# Nanobody mutations at a helical site on FliT

The target is the bacterial flagellar protein FliT: MAEHTAEAVLNLLKSWREAICTQVKALQEGNIETLEGFMQQSSKIQLHLQEIFKTSPRVLRDRQIAGLLRELHQDQGSIIEYLKGQTDELAREIATLRRNRTSLGGYKKKKDPSPRFMSKRT

The starting nanobody is: QVQLVESGGGLVQPGGSLRLSCAASGSIKSILLRGWYRQAPGEQRESVASMLSSGLEMYADSVKGRFTISRDNAKNTVALQMNSLKPEDTAVYYCHAMLIENGKLFWYWGQGTQVTVSS

Modelled complex:
Amino acid sequence: MAEHTAEAVLNLLKSWREAICTQVKALQEGNIETLEGFMQQSSKIQLHLQEIFKTSPRVLRDRQIAGLLRELHQDQGSIIEYLKGQTDELAREIATLRRNRTSLGGYKKKKDPSPRFMSKRT
Amino acid sequence: QVQLVESGGGLVQPGGSLRLSCAASGSIKSILLRGWYRQAPGEQRESVASMLSSGLEMYADSVKGRFTISRDNAKNTVALQMNSLKPEDTAVYYCHAMLIENGKLFWYWGQGTQVTVSS
Repeated sequence: MAEHTAEAVLNLLKSWREAICTQVKALQEGNIETLEGFMQQSSKIQLHLQEIFKTSPRVLRDRQIAGLLRELHQDQGSIIEYLKGQTDELAREIATLRRNRTSLGGYKKKKDPSPRFMSKRT
Repeated sequence: QVQLVESGGGLVQPGGSLRLSCAASGSIKSILLRGWYRQAPGEQRESVASMLSSGLEMYADSVKGRFTISRDNAKNTVALQMNSLKPEDTAVYYCHAMLIENGKLFWYWGQGTQVTVSS
């Protein structure tokens, strides 16, 4: 029972590690759309781990599991901090575009950049 | 400010080995990632190997199994062991560091070191 639970946790941690690697590659490439998509995968893994820890907290006594969990939690936190900063910067860029469009609205409307730009955040 | 100094490049025959080293210095609160990029003549820079501050290692597919990234926290260095070198590995290798502060990304680069794989 405990060994099967520890194996399940290690497999989830390996999957989380793989998701983080993909997120870092997207970060290196500047691809925010890809980064946000892979964040959802990490969130699902985190929720599954939380369920296991709630019902089988003794698995956290395993030093390999505890160590790897700490490392992945730290790395994921750093990526989240970057993404929050990017969404703030994007909001400022959108506000600027809206002001410029309002200023020009008295002549003829230009293409509206808002819907395409906003869809990258979700 | 972060300064990066590479060493260890050179000329080697196909199948040979080299070890690159990169020392970081300066005012650093948190480095998310340190690693190596390379650039061959006429090509764009590409990521080769990276290590997160947590110790997680990442490799380009073309170098997996041949290259190994490692670190020495006491010396604040990161190293790249390159085995089974091929002519396609010929490039300038750049040490780099990526830092996240207050939601902003900062990139730092070394000067580069030439690796040439030729018979």

The site spans two helical stretches of FliT, one carrying Arg17, Cys21, Val24, Leu27 and Gln28, the other running from Leu68 to Gln86. All structures and binding effects here are computed, not measured. Numbering is sequential along each chain, without an antibody scheme. Each step mutates the best nanobody so far, called the reference, and carries forward only if predicted binding improves.

## CDR2 and the neighbouring loops

Step 1 combines L52F and N102Q. Binder Leu52 rests on target Val24 and Asp75, while Asn102 grazes target Glu81. Predicted binding is sharply reduced, and no reliable pose emerges. A phenyl ring may be too bulky at 52, though neither mutation is tested alone.

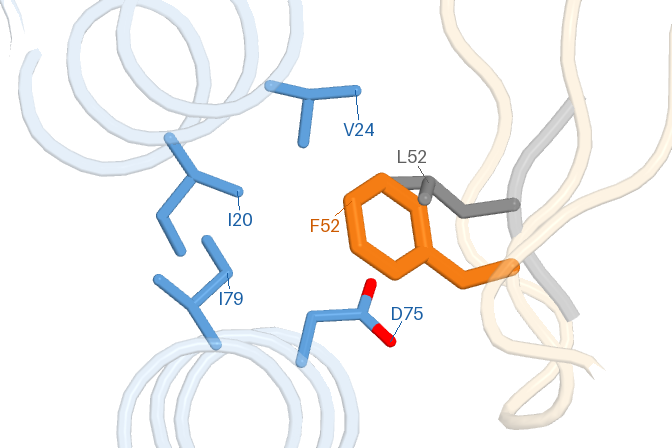
L52F near target Val24 and Asp75, with the old side chain gray, the new one orange and target residues blue. Throughout, dashed lines are the polar contacts of just the one model drawn; the discussion ignores those that don't recur across predictions.

Step 2 makes S54N and L105D. Binder Ser54 touches target Glu71 and hydrogen-bonds to Asp75, and Leu105 lies against target Tyr82. The predicted effect is strongly negative, leaving the binder's placement uncertain. A carboxylate is probably a poor substitute for leucine against an aromatic ring.

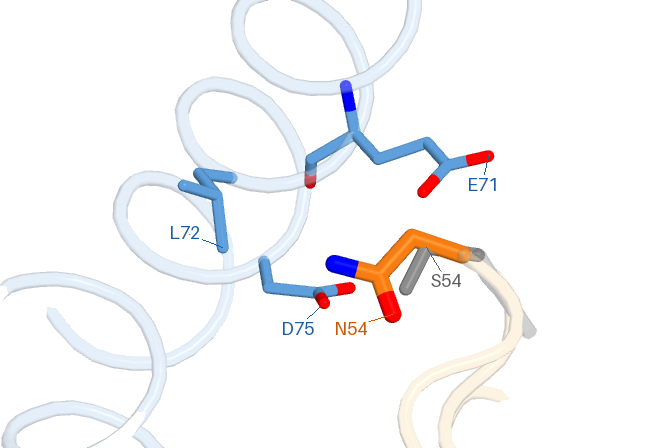
S54N laid onto the reference pose, near target Glu71, Leu72 and Asp75.

In step 3, L32A shortens a side chain that skims target Leu27 and Ser78, and L52P replaces the contact with target Val24 and Asp75. The pair is predicted to be very damaging. No dependable complex results, perhaps because proline distorts CDR2 or alanine leaves a gap.

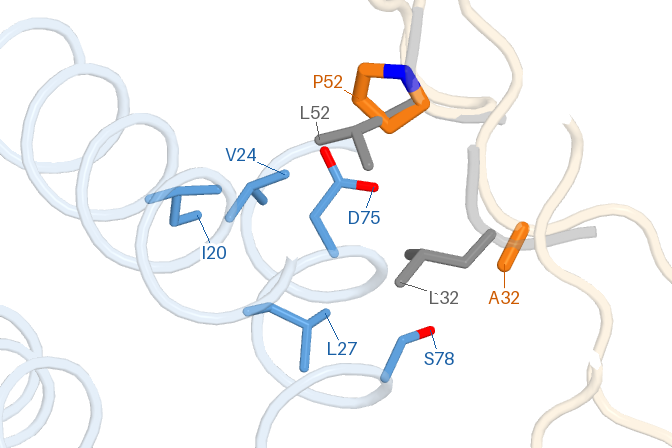
L52P and L32A laid onto the reference pose, near target Val24, Leu27, Asp75 and Ser78.

Step 4 changes the same Leu32 with L32R and adds S53G, where serine brushes target Gln74. Predicted binding is greatly reduced, without a clear pose. A long charged side chain near target Leu27, or a looser CDR2, could be responsible.

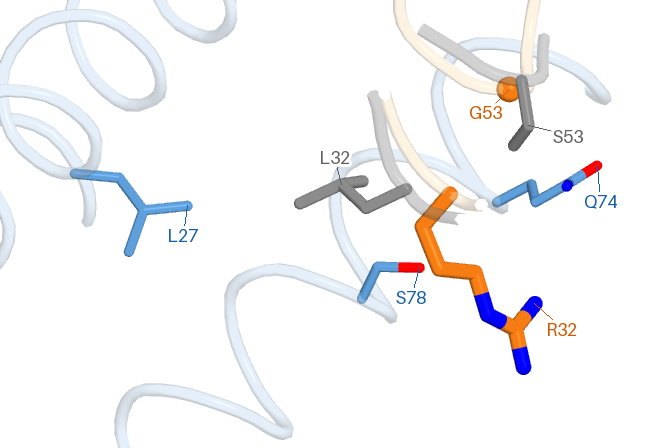
L32R and S53G laid onto the reference pose, near target Leu27, Gln74 and Ser78.

Step 5 pairs L52T with W107N, replacing the leucine on target Val24 and Asp75 and the tryptophan on target Gln28. Predicted binding is improved, and this becomes the reference. Binder Thr52 only grazes the old partners and Asn107 has no lasting contact, but binder Leu33 now meets target Val24 and Gln28, and Leu105 reaches target Leu27. Less bulk may let these neighbours settle closer, though the credit cannot be divided.

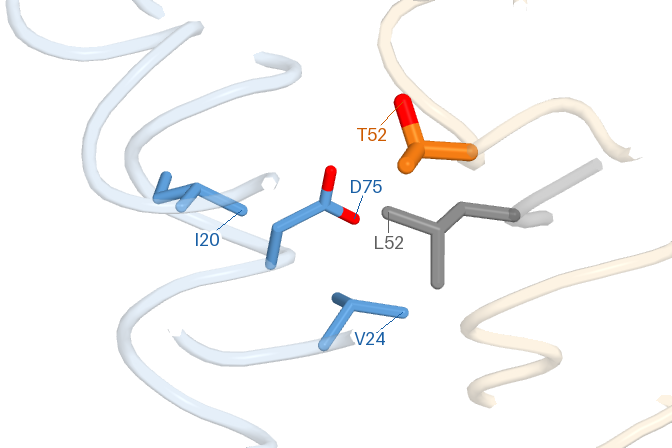
L52T near target Ile20, Val24 and Asp75.

Step 6 brings I31F and K104R. Binder Ile31 has no stable contact, and Lys104 lightly touches target Tyr82. The predicted effect is positive, so both are kept. Neither new side chain engages more than the old, leaving the cause unclear. Elsewhere, binder Thr52 gains target Cys21, Ile100 gains target Ile79, and Ser54 trades target Glu71 for Arg17.

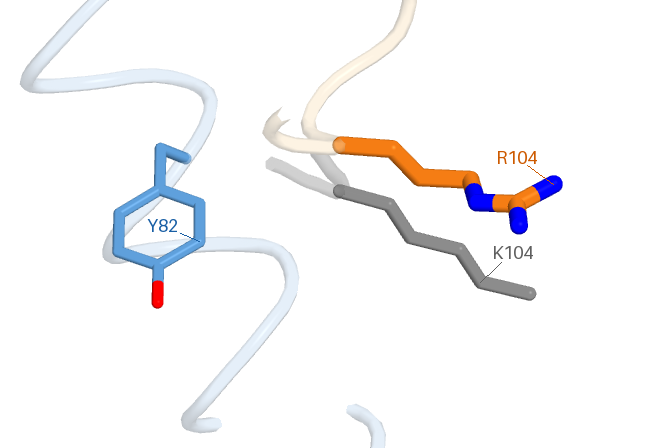
K104R near target Tyr82.

Step 7 makes L32G and L56I. Binder Leu32 by now sits against target Val24, Asp75 and Ile79, and Leu56 against target Arg17, Glu18 and Cys21. This is predicted to be highly damaging, and the pose becomes unreliable. Glycine probably empties a hydrophobic space between the helices, although the altered branching at 56 may also matter.

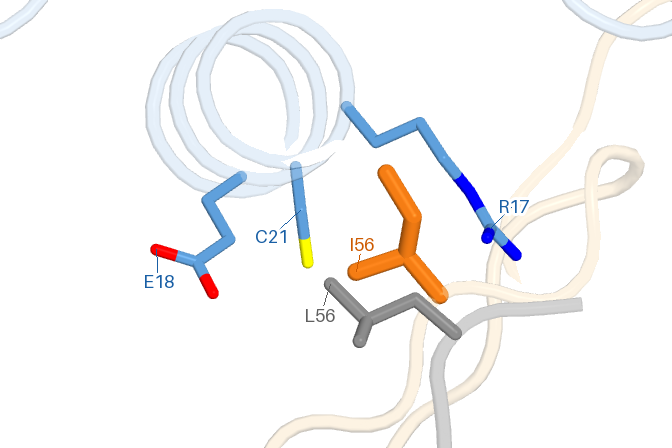
L56I near target Arg17, Glu18 and Cys21.

Step 8 is S54T alone, at a serine resting on target Arg17. Predicted binding is improved, and Thr54 joins the reference. It keeps that contact and adds target Leu68, Glu71 and Leu72, while binder Tyr37 settles against target Gln28. The extra methyl group plausibly suits the nonpolar patch formed by the two leucines.

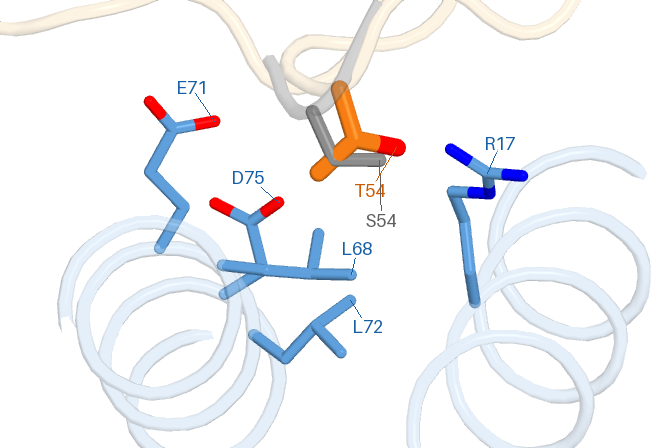
S54T near target Arg17, Leu68, Glu71 and Leu72.

## CDR3 and the loops across from it

Step 9 combines T54S, at that same patch, with M98F, where methionine lies on target Leu27. The predicted effect is strongly negative. Binder Ser54 retains only target Arg17, adding a backbone hydrogen bond. Phe98 spreads over target Val24, Leu27 and Gln28, and binder Tyr37 loses its packing and hydrogen bond with that glutamine. The rigid ring may crowd this area.

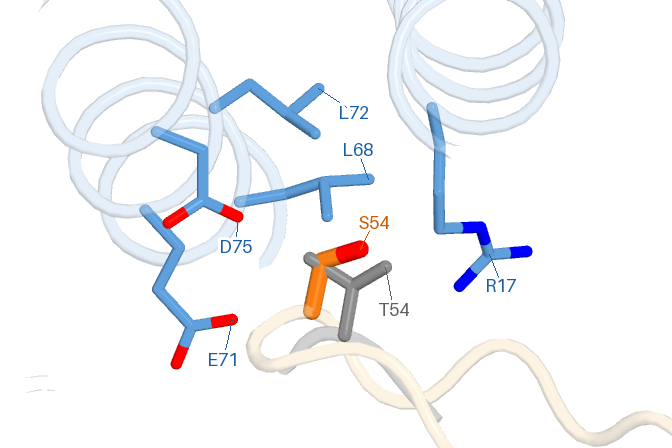
T54S near target Arg17, Leu68, Glu71 and Leu72.

Step 10 joins M98F, again at target Leu27, to G103N, where glycine skims target Glu81 and Tyr82. Predicted binding is much reduced. Asn103 gains contact with target Gly85 and a backbone hydrogen bond to Gln86, but Phe98 spreads as before and binder Tyr37 again loses target Gln28. The added contacts apparently do not repay the disruption.

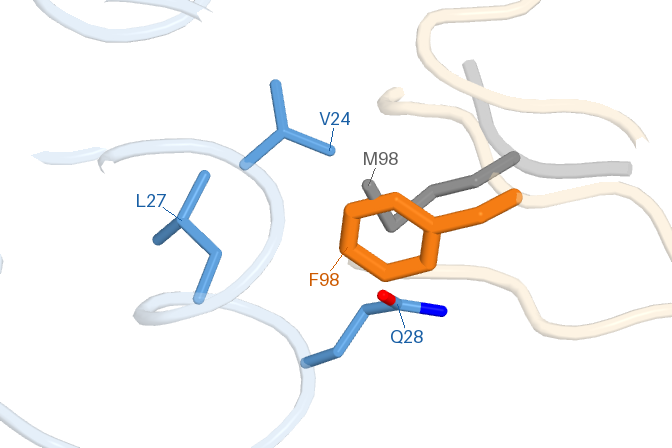
M98F near target Val24, Leu27 and Gln28.

Step 11 tries G103N with L105R, replacing the same glycine and the leucine on target Tyr82. Together they are predicted to be severely damaging, with no trustworthy pose. As in step 2, a charge at 105 may be unwelcome, though the other mutation clouds the inference.

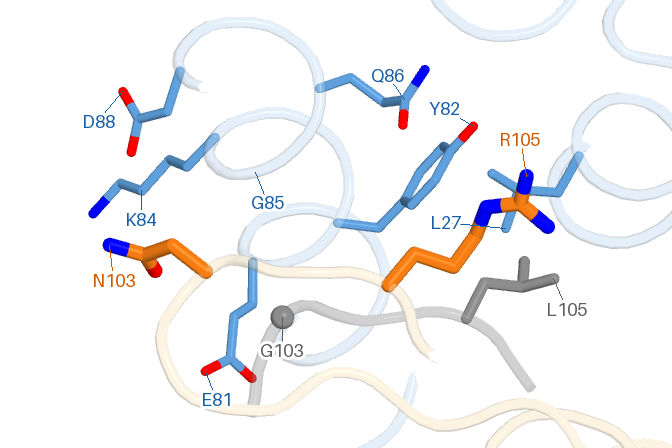
L105R and G103N near target Leu27, Glu81 and Tyr82.

In step 12, L33R replaces a leucine on target Val24 and Gln28, and L105N the one on target Tyr82. The predicted effect is heavily negative, and the complex is poorly defined. Both put polar groups where leucine probably shields nonpolar surface from water.

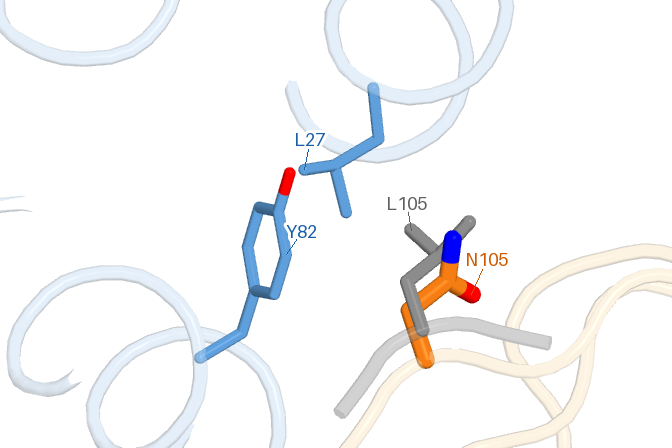
L105N laid onto the reference pose, near target Leu27 and Tyr82.

Step 13 makes G103A and L105T, at the glycine skimming target Glu81 and Tyr82 and the leucine on that tyrosine. Predicted binding is markedly reduced. Both new residues keep those contacts, yet binder Tyr37, Thr52 and Leu56 lose packing against target Gln28, Cys21 and Glu18, respectively. A shorter side chain at 105 or a stiffer turn at 103 might shift the whole nanobody.

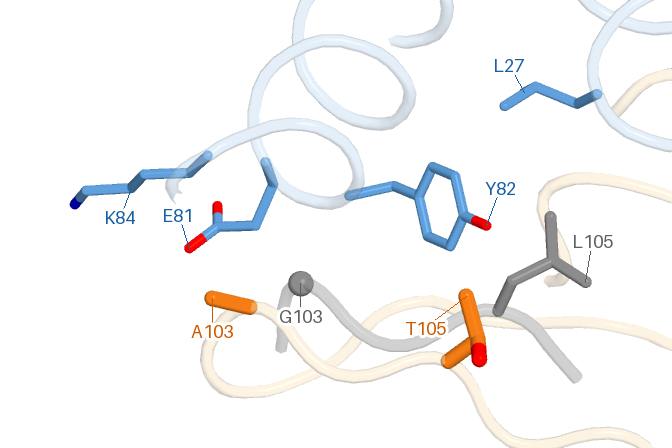
L105T and G103A near target Leu27, Glu81 and Tyr82.

Step 14 combines L33P and T54I. Binder Leu33 contacts target Val24 and Gln28, and Thr54 contacts target Arg17, Leu68, Glu71 and Leu72. The pair is predicted to be very damaging, and no convincing pose remains. Proline may strain the backbone, while isoleucine adds bulk and removes a hydroxyl near charged residues.

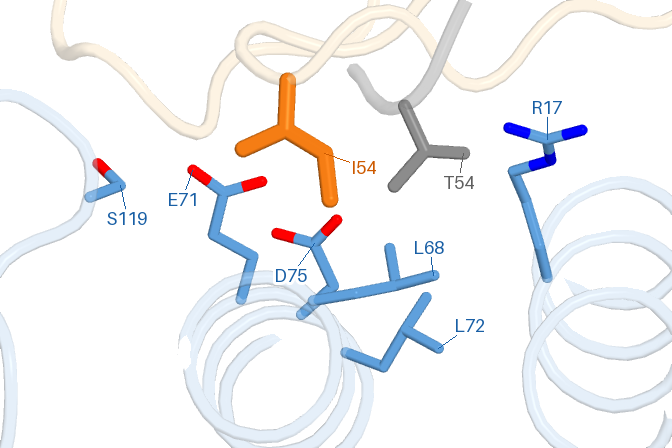
T54I near target Arg17, Leu68, Glu71, Leu72 and Asp75.

Step 15 applies T54S to that threonine and G103N to the glycine beside target Glu81 and Tyr82. The predicted effect is strongly negative. Ser54 holds only target Arg17, as in step 9, and Asn103 leans on target Glu81. Binder Met98 replaces Tyr37 in packing on target Gln28. Every substitution at 103 has accompanied a predicted loss, so the turn may need glycine's flexibility.

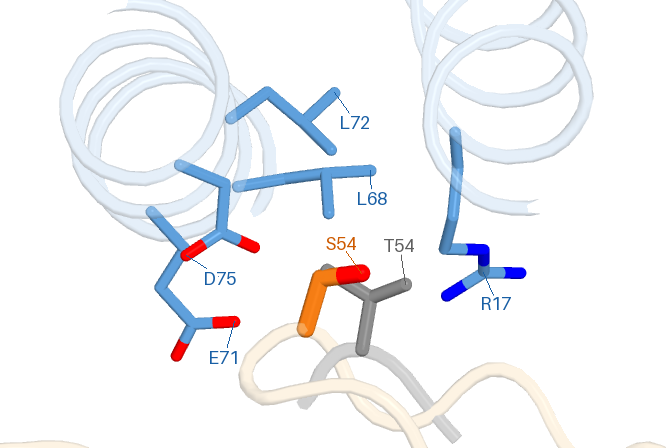
T54S near target Arg17, Glu71 and Asp75.

Step 16 is I100L alone, at an isoleucine nestled against target Ser78, Ile79 and Tyr82. Predicted binding is drastically reduced, and the binder cannot be placed reliably. Since the two side chains are isomers, shape is the likely issue: isoleucine branches nearer the backbone, which may both fit the helix and brace the loop.

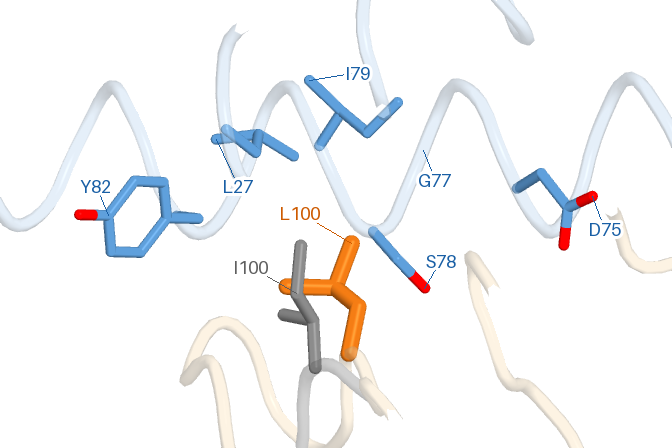
I100L laid onto the reference pose, near target Ser78, Ile79 and Tyr82.

Step 17 pairs T54S with L56G. Binder Thr54 touches target Arg17, Leu68, Glu71 and Leu72, and Leu56 covers target Arg17, Glu18 and Cys21. The combination is predicted to be advantageous and becomes the reference. Gly56 makes little contact, while Ser54 rests on target Glu71 and Leu72 and forms backbone and side-chain hydrogen bonds with Asp75.

Binder Ser30 also gains a hydrogen bond to target Gln74, and binder Arg71 a salt bridge to target Glu71. Ile100 trades target Ile79 for Glu81, and binder Tyr37 and Thr52 lose some packing. Serine was predicted to be poorer than threonine in step 8, so removing the leucine probably lets CDR2 reseat where serine is useful.

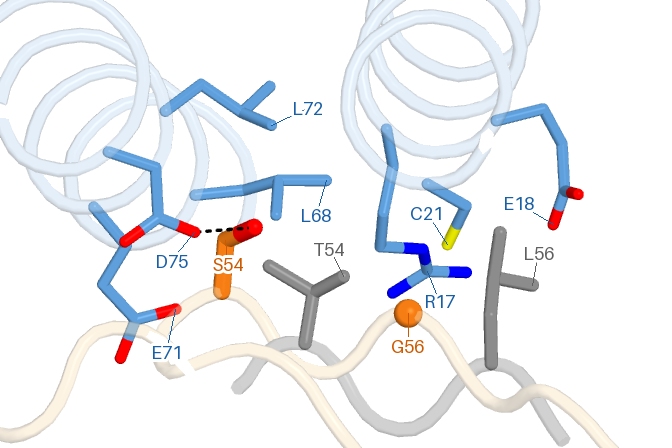
T54S and L56G near target Arg17, Cys21, Glu71, Leu72 and Asp75.

Step 18 tests M98F by itself, with the methionine now on target Leu27 and Gln28. Predicted binding is reduced. Phe98 adds target Val24 and binder Thr52 regains target Cys21, but target Glu81 loses its packing with binder Ile100 and its backbone hydrogen bonds with Asn102 and Gly103. The ring may lever CDR3 away from the helix.

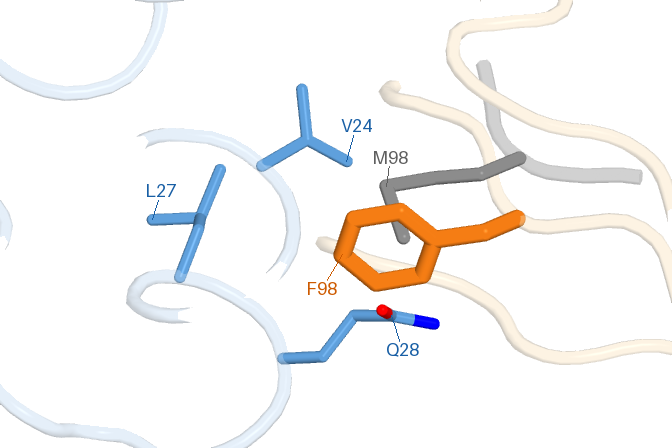
M98F near target Val24, Leu27 and Gln28.

## The whole interface

The best design comes from step 17: QVQLVESGGGLVQPGGSLRLSCAASGSIKSFLLRGWYRQAPGEQRESVASMTSSGGEMYADSVKGRFTISRDNAKNTVALQMNSLKPEDTAVYYCHAMLIENGRLFNYWGQGTQVTVSS

It carries I31F, L52T, L56G, K104R and W107N, with position 54 back at serine. Predicted binding is greatly improved over the start, and the interface is modelled with confidence.

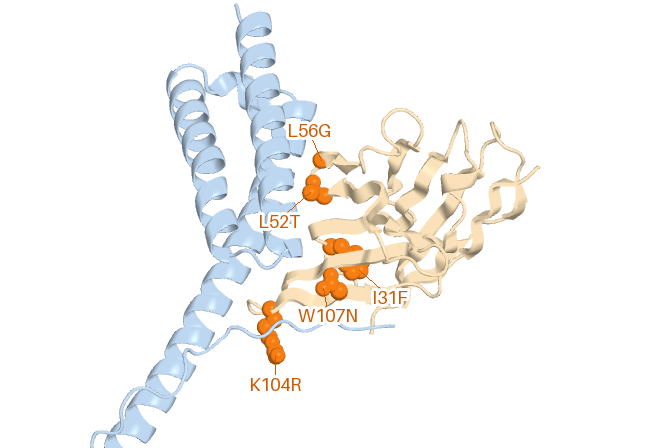
The final complex, with FliT pale blue, the nanobody pale orange and side chains that differ from the start as orange spheres.

The predictions favor an aliphatic core: binder Leu32 and Leu33 on target Val24, flexible Met98 on target Leu27, and Ile100 and Leu105 on target Tyr82. Only at 98 and 100 do single mutations support this directly. Around that core they favor polar pairings: binder Ser53 and Ser54 with target Asp75, Ser30 with target Gln74, Tyr37 with target Gln28, Arg71 with target Glu71, and the backbone at Asn102 and Gly103 with target Glu81.

In CDR2 they favor small residues, with threonine at 52 and the choice at 54 apparently depending on 56. They argue against phenylalanine at 98 and leucine at 100 and, less directly, against proline at 33 or 52, replacing Gly103, and shrinking or charging the core leucines.